Interviewer: The target is pectinesterase from Gossypium australe.

Target sequence: MPNLTFDGTAKQYGTVDSATLITESSYFVGANLNIVNTAPRPDGKMVGAQAVALRVSGDRSAFYNCKIIGFQDTLCDDRGNHFFKDCHIRGTVDFIFGSGTSLYLLLIFSMHEIL

Starting binder: EVLPNIHLNVPTKGGRKKITFELDRDDDELYLNVTVEDEDGDEIDEEEYEFDADDDESRLIKVGLGDDDLYLRISLRNGSLTELEQETEEEYNQ

Predicted structure:
Amino acid sequence: MPNLTFDGTAKQYGTVDSATLITESSYFVGANLNIVNTAPRPDGKMVGAQAVALRVSGDRSAFYNCKIIGFQDTLCDDRGNHFFKDCHIRGTVDFIFGSGTSLYLLLIFSMHEIL
Amino acid sequence: EVLPNIHLNVPTKGGRKKITFELDRDDDELYLNVTVEDEDGDEIDEEEYEFDADDDESRLIKVGLGDDDLYLRISLRNGSLTELEQETEEEYNQ
């Protein structure tokens, strides 16, 4: 399954526009998507190293069987109510952030090795 | 009626390109407008695709990024854009 990839960082574009995929619509259903931000792993000293894979702002959106992969700030759960099922979300510390409300069912959280 | 906005950011040698998918429903038809903007916000490509709103359909499209192209499979289900997959040029030309 092909990856949707981008390598943007907050330093380059601001946090929002660093995102590989941005969903602003309500009732969006994402299925079988591999959403990846390939920006390099931060070393803890980088300014603006946030690199979002998915920003979800649409209310009542849902994601099924998706991979959401990055390092810092990988999933921006910006606003609204969201549902994630059978997803794999991988990042570093604080890899999910925002003001949204999400329900996660049968989800794998994983964390990259900390250096 | 304007339905969901989806944005996809893609790196190119000419800078980041932002693809916007906008779905508009008119009776039994769906119109998918796909636009591409460069980093300055200037529109560099635009295409519109017509779908039957009553059909679940998958379509392989080419999105112009300037000196490069992106090939995407899009899927509509129940009048909504539900899947995006990147494809190769070879798959598009088959």

All structures and binding changes here are a computational model's predictions, not observations.

The first step is H7K. The binder's His7 pairs its backbone with target Ile22, rests against that residue and hydrogen-bonds to Glu24. True or false: H7K strengthens binding.

Designer: False; predicted binding is essentially unchanged. Lysine keeps the Ile22 contacts and forms a salt bridge with Glu24. Trading one polar interaction for another apparently gains little, and the starting design remains the current lead.

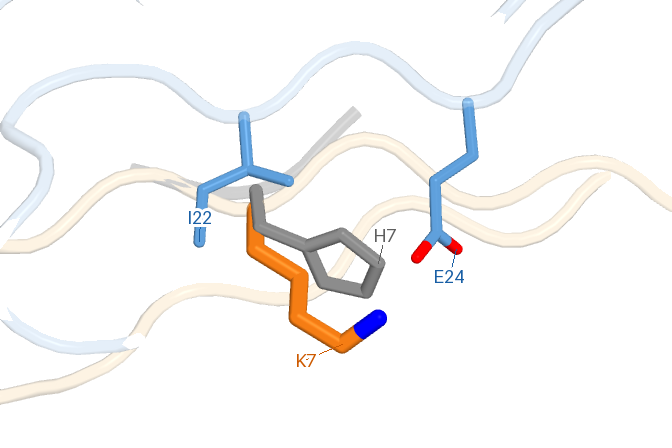
H7K beside target Ile22 and Glu24, with the old side chain gray, the new one orange and the target's residues blue. Dashes in these pictures mark polar contacts in a single prediction; a bond that most other predictions lack is treated as absent in the text.

Interviewer: H7Y replaces the same histidine, next to target Ile22 and Glu24. How should it rank against the current lead?

Designer: Level with it in the predictions, so it is not kept. Tyrosine retains the backbone pairing and lies against both residues, which may offset the lost hydrogen bond to Glu24.

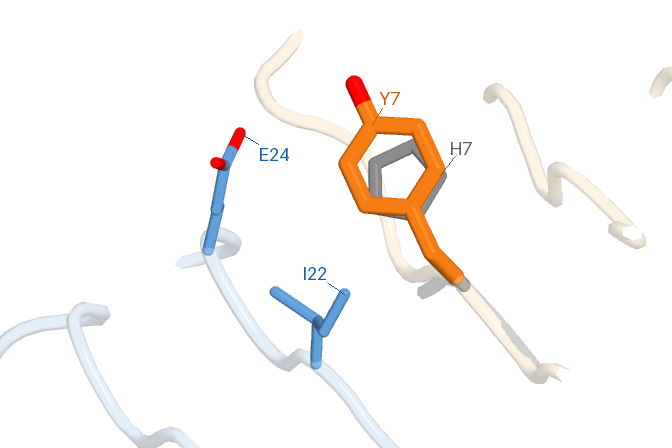
H7Y with target Ile22 and Glu24.

Interviewer: Now H7K comes with E85S. The binder's Glu85 has no lasting contact with the target. What is the expected outcome?

Designer: Likely improved, and this pair becomes the current lead. Lys7 again forms a salt bridge with target Glu24, while Ser85 makes no consistent contact. Since H7K alone was neutral, the gain seems to need E85S, alone or in combination. The contacts don't explain why.

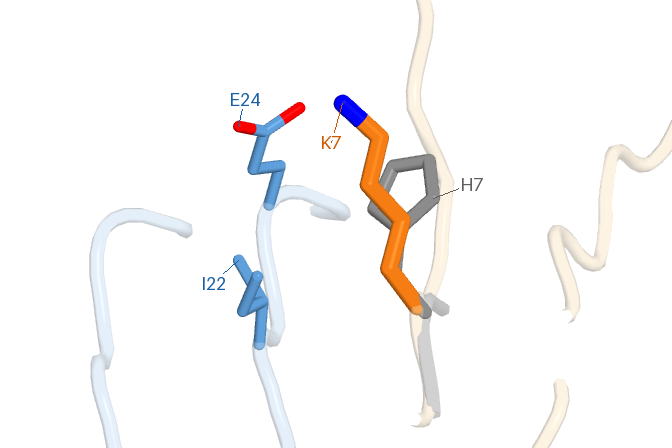
H7K with target Ile22 and Glu24.

Interviewer: Next is L81R. The binder's Leu81 just grazes target Phe28 and Val29. Will arginine let the binder engage more strongly?

Designer: No, less strongly, by prediction, so Leu81 stays. The model cannot place this variant reliably. A charged side chain is plausibly a poor neighbour for those hydrophobic residues.

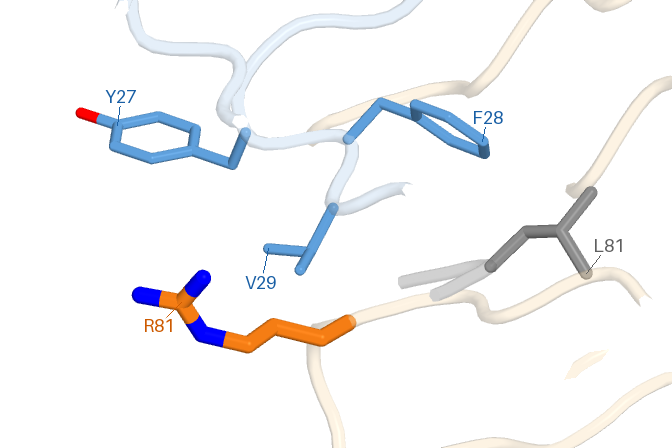
L81R overlaid on the earlier design's pose, with target Tyr27, Phe28 and Val29.

Interviewer: Take L8F with L84P. The binder's Leu8 sits against target Leu4, Thr20 and Leu21, and its Leu84 brushes Leu4, Leu21 and Leu33. Does the binder become less sticky?

Designer: Yes, far less sticky in the model, with no trustworthy bound structure, and both are dropped. Phenylalanine could crowd the hydrophobic patch, and proline, lacking a backbone NH, could disrupt its strand. Either or both may be responsible.

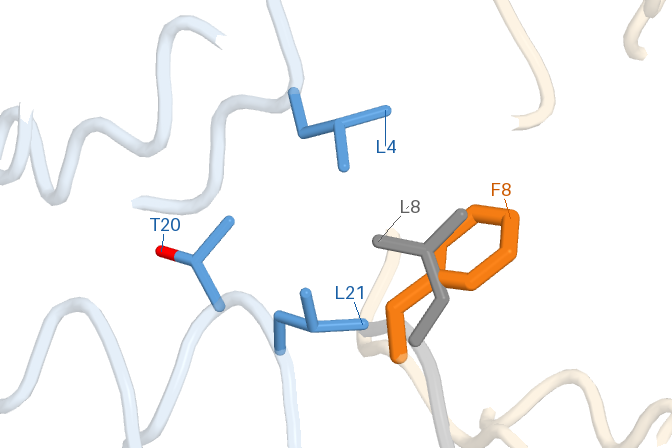
L8F with target Leu4, Thr20 and Leu21.

Interviewer: What about S80M with Q86V? The binder's Ser80 lightly touches target Tyr27, and Gln86 rests on target Pro2. Does the pair help or hurt?

Designer: Neither, as predicted, and the current lead stands. Met80 lies against target Tyr27 and Val29, while Val86 leaves Pro2 and only skims Asn3 and Leu4. A gain and a loss may cancel, or both may matter little.

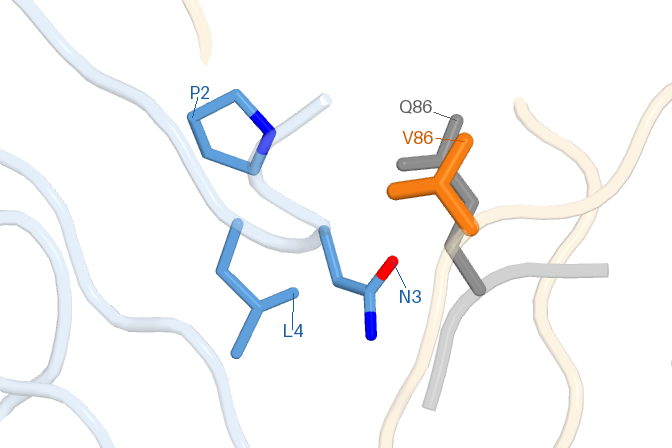
Q86V with target Pro2, Asn3 and Leu4.

Interviewer: The binder's Val10 makes only glancing contact with target Thr5 and Phe6. True or false: V10H strengthens binding.

Designer: True, predicted binding improves, and His10 joins the current lead. Its own contacts are just as faint. Elsewhere, binder Asn5 gains a hydrogen bond involving the backbone with target Ser25, while binder Pro4 eases off that serine. The benefit may come from a small shift in the strand, but the contacts leave that unsettled.

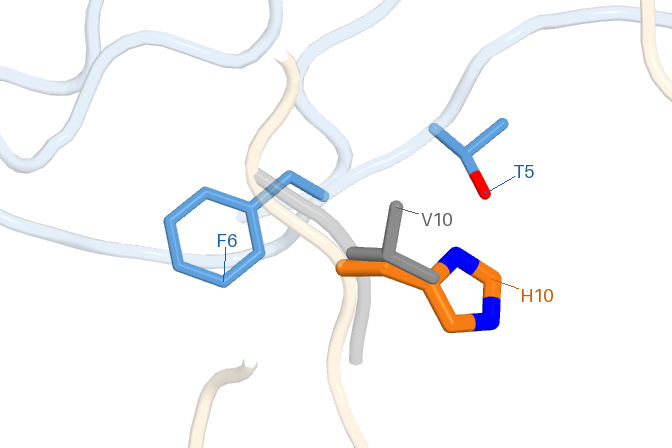
V10H with target Thr5 and Phe6.

Interviewer: Then come E39F and S80N. Glu39, in a binder loop, hydrogen-bonds to target Tyr13, and Ser80 now grazes target Val29. Where does this variant rank?

Designer: Below the current lead in the predictions, so it is set aside. Phe39 has no stable contact with the target, while Asn80 settles against Val29. Losing the hydrogen bond to Tyr13 is a plausible cost, though the two replacements are not separated.

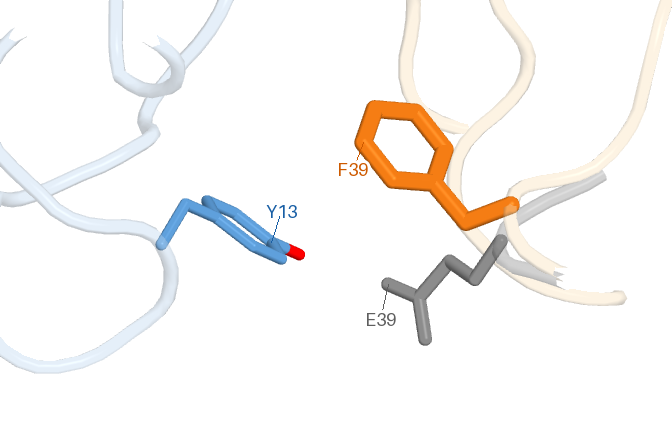
E39F with target Tyr13.

Interviewer: The binder's Leu84 now lies against target Leu4. What outcome is expected for L84Q?

Designer: Likely impaired, and severely, so Leu84 stays. No dependable pose emerges. Glutamine is similar in size but polar, which suggests that this spot needs a hydrophobic side chain.

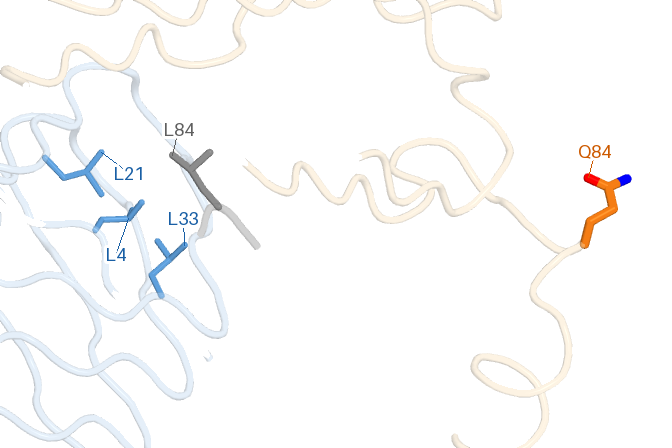
L84Q overlaid on the earlier design's pose, with target Leu4, Leu21 and Leu33.

Interviewer: The binder's Lys7 pairs with target Ile22 and has its salt bridge to Glu24. Will K7F make the binder engage more strongly?

Designer: No, the model says less strongly, and lysine is retained. Phenylalanine keeps the backbone pairing and lies against Ile22 and Glu24, but that salt bridge goes, as does another between binder Lys18 and target Asp17. Tyrosine was tolerated in the starting design, so the cost may come from these combined losses more than from a ring as such.

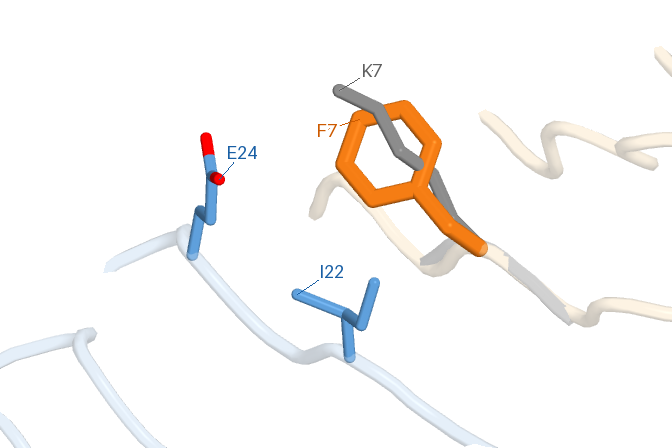
K7F with target Ile22 and Glu24.

Interviewer: Consider N5M with K7Q. The binder's Asn5 has backbone hydrogen bonds with target Glu24 and Ser25, and Lys7 contacts Ile22 and Glu24. Is the binder less sticky?

Designer: No, it is predicted to be equally sticky, and the current lead is unchanged. Met5 pairs its backbone with Glu24 and Ser25. Gln7 holds on to Ile22 without the salt bridge, and binder Glu39 gains packing against target Tyr13. Backbone pairing needs no particular side chain, which may explain the tolerance. The Glu24 salt bridge looks dispensable in this combination.

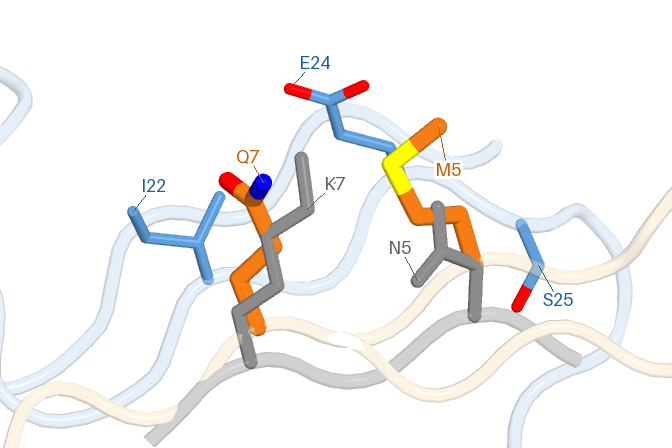
N5M and K7Q with target Ile22, Glu24 and Ser25.

Interviewer: Next are I6Y and L84F. The binder's Ile6 nestles against target Leu21 and Phe28, and Leu84 against target Leu4. Do they help or hurt?

Designer: They hurt predicted binding, and neither is kept. Tyr6 touches Leu21, Thr23 and Phe28, and Phe84 still meets Leu4, so lost contacts don't explain it. The rings may fit less comfortably than the branched side chains, but I can't assign the loss to either.

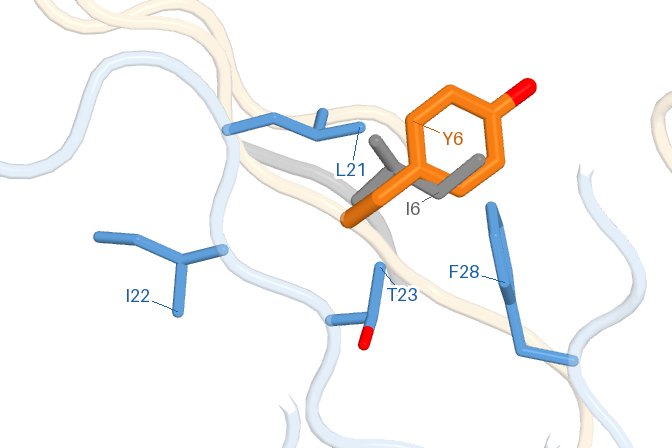
I6Y with target Leu21, Ile22, Thr23 and Phe28.

Interviewer: The binder's Arg16 lies against target Phe6 and Tyr13. True or false: R16W strengthens binding.

Designer: False; predicted binding gets much weaker, and the model finds no convincing placement. Arg16 stays. Its long, flexible side chain can lie along aromatic rings, whereas a broad, rigid tryptophan may not fit that space.

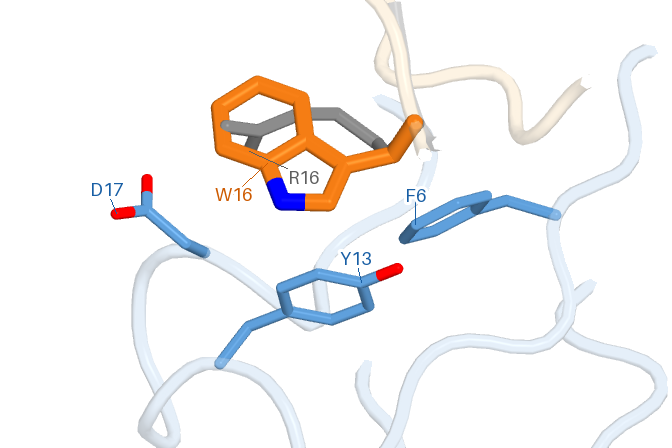
R16W overlaid on the earlier design's pose, with target Phe6, Tyr13 and Asp17.

Interviewer: Now N5L with L8E. The binder's Asn5 bonds through the backbone with target Glu24 and Ser25, while Leu8 contacts target Leu4 and Thr20. How does this rank?

Designer: Far below the current lead in the predictions, with no reliable pose, so both are discarded. I suspect the charge that Glu8 brings to a largely hydrophobic patch, since position 5 accepted methionine earlier. Still, neither replacement appears alone.

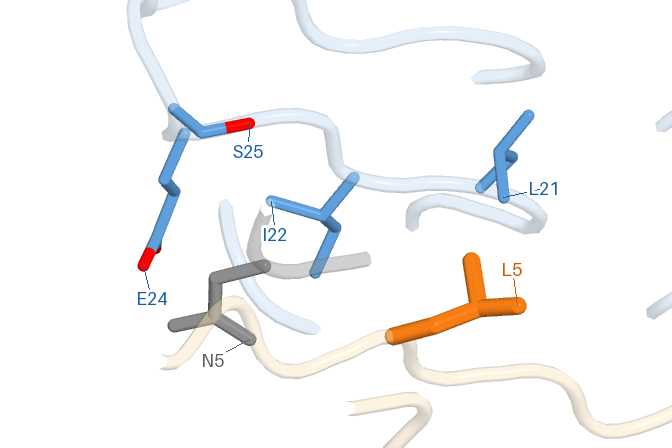
N5L overlaid on the earlier design's pose, with target Leu21, Ile22, Glu24 and Ser25.

Interviewer: K7W comes with E83Y. The binder's Lys7 contacts target Ile22 and Glu24, and Glu83 skims Ala31, Asn32 and Leu33. What do you expect?

Designer: Binding is likely impaired, and the pair is not adopted. Trp7 keeps the backbone pairing and lies against Ile22 and Glu24, while Tyr83 rests on Ala31. As with K7F, the salt bridges to target Glu24 and Asp17 both disappear. That may be a shared cause, although Tyr83 could contribute.

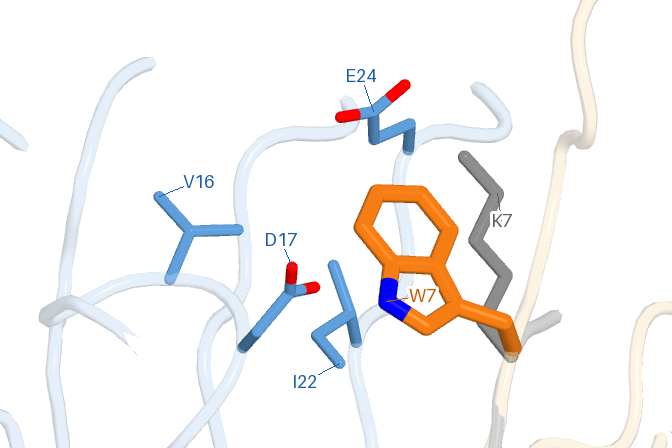
K7W with target Val16, Asp17, Ile22 and Glu24.

Interviewer: Take L3N with S85M. The binder's Leu3 brushes target Ser25, and Ser85 brushes target Pro2 and Leu4. Will the binder engage more strongly?

Designer: No, about as strongly, according to the model, so the current lead holds. Asn3 has no persistent contact, Met85 leans on Pro2, and binder Asn5 loses a hydrogen bond to Ser25. These changes may be too peripheral to matter, or may balance out.

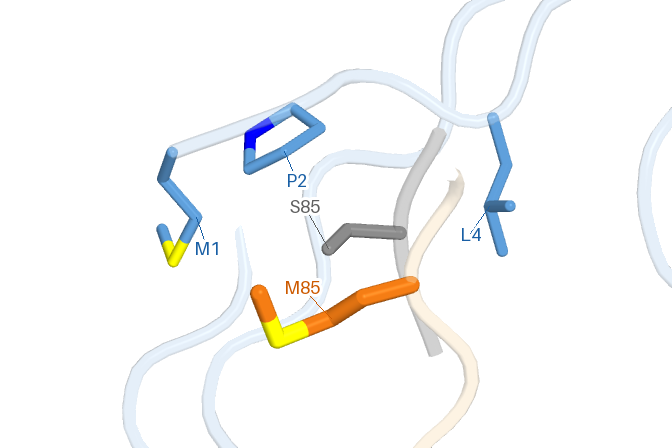
S85M with target Met1, Pro2 and Leu4.

Interviewer: The binder's Pro4 is only just in contact with target Ser25. With P4M, does the binder become less sticky?

Designer: No, it is predicted to become much stickier, and this is the new current lead. Met4 reaches target Phe28. On another binder strand, Ser80 settles against target Val29, and Leu81 forms backbone hydrogen bonds with Val29 and Ala31. A flexible hydrophobic side chain suits the phenylalanine ring, and that contact may help seat the other strand. Removing proline's backbone constraint could also help.

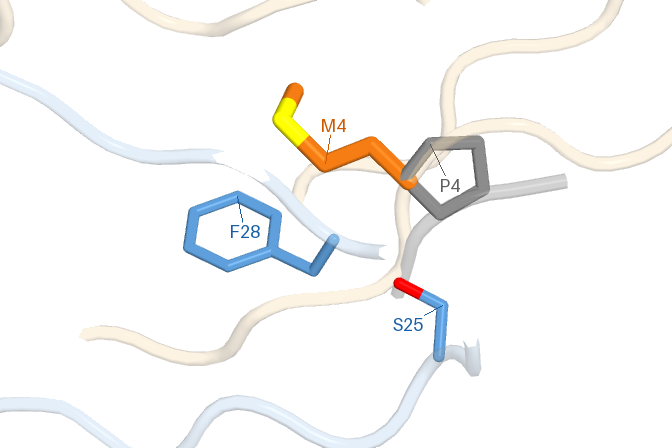
P4M with target Ser25 and Phe28.

Interviewer: M4N replaces the binder's Met4, which rests on target Phe28. Does it help or hurt?

Designer: It hurts greatly in the predictions, so Met4 stays. Asn4 hydrogen-bonds to target Ser25 and gives up Phe28. Packing is also lost between binder Lys7 and target Glu24, Leu8 and Leu21, and Ser80 and Val29. Asparagine lacks proline's constraint too, so methionine's advantage probably lies in its hydrophobic reach.

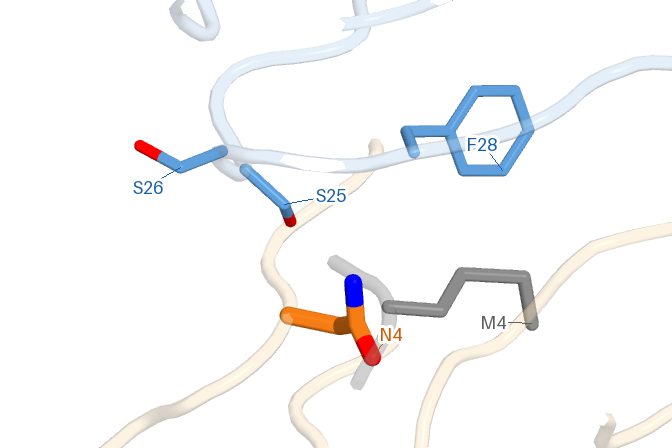
M4N with target Ser25, Ser26 and Phe28.

Interviewer: Which design comes out best overall?

Designer: The one carrying P4M, H7K, V10H and E85S. Its predicted binding is far better than the starting design's, and its interface is modelled with confidence.

Final binder: EVLMNIKLNHPTKGGRKKITFELDRDDDELYLNVTVEDEDGDEIDEEEYEFDADDDESRLIKVGLGDDDLYLRISLRNGSLTELSQETEEEYNQ

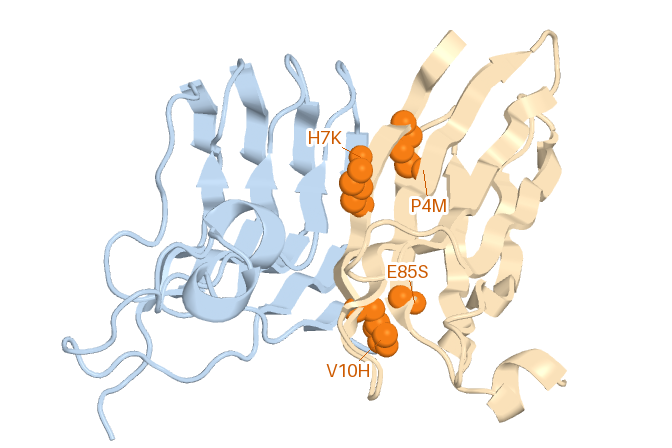
The whole final complex, with the target pale blue, the binder pale orange and the side chains that differ from the start as orange spheres.

Interviewer: What does this target want from a binder?

Designer: The predictions favor backbone pairing along two stretches. Binder Asn5, Lys7 and Asn9 pair with the target between Thr20 and Ser25, and binder Leu81 pairs with Val29 and Ala31.

Around that pairing, they favor nonaromatic hydrophobic side chains: Met4 on target Phe28, Ile6 on Leu21, Thr23 and Phe28, Leu8 on Leu4, Thr20 and Leu21, Leu81 on Phe28 and Leu33, and Leu84 on Leu4. They also favor keeping the binder's flexible Arg16 against target Phe6 and Tyr13. The binder's Lys18 and Glu39 supply polar partners for target Asp17 and Tyr13, though neither is varied alone. Lysine suits position 7 without appearing essential, and His10 and Ser85 accompany gains that their own contacts don't explain.

The predictions argue against polar or charged residues at binder positions 4, 81 and 84, tryptophan at 16, and phenylalanine in place of Lys7. On the weaker evidence of paired replacements, they also discourage rings at 6, 8, 39 and 84, tryptophan at 7 and a charge at 8.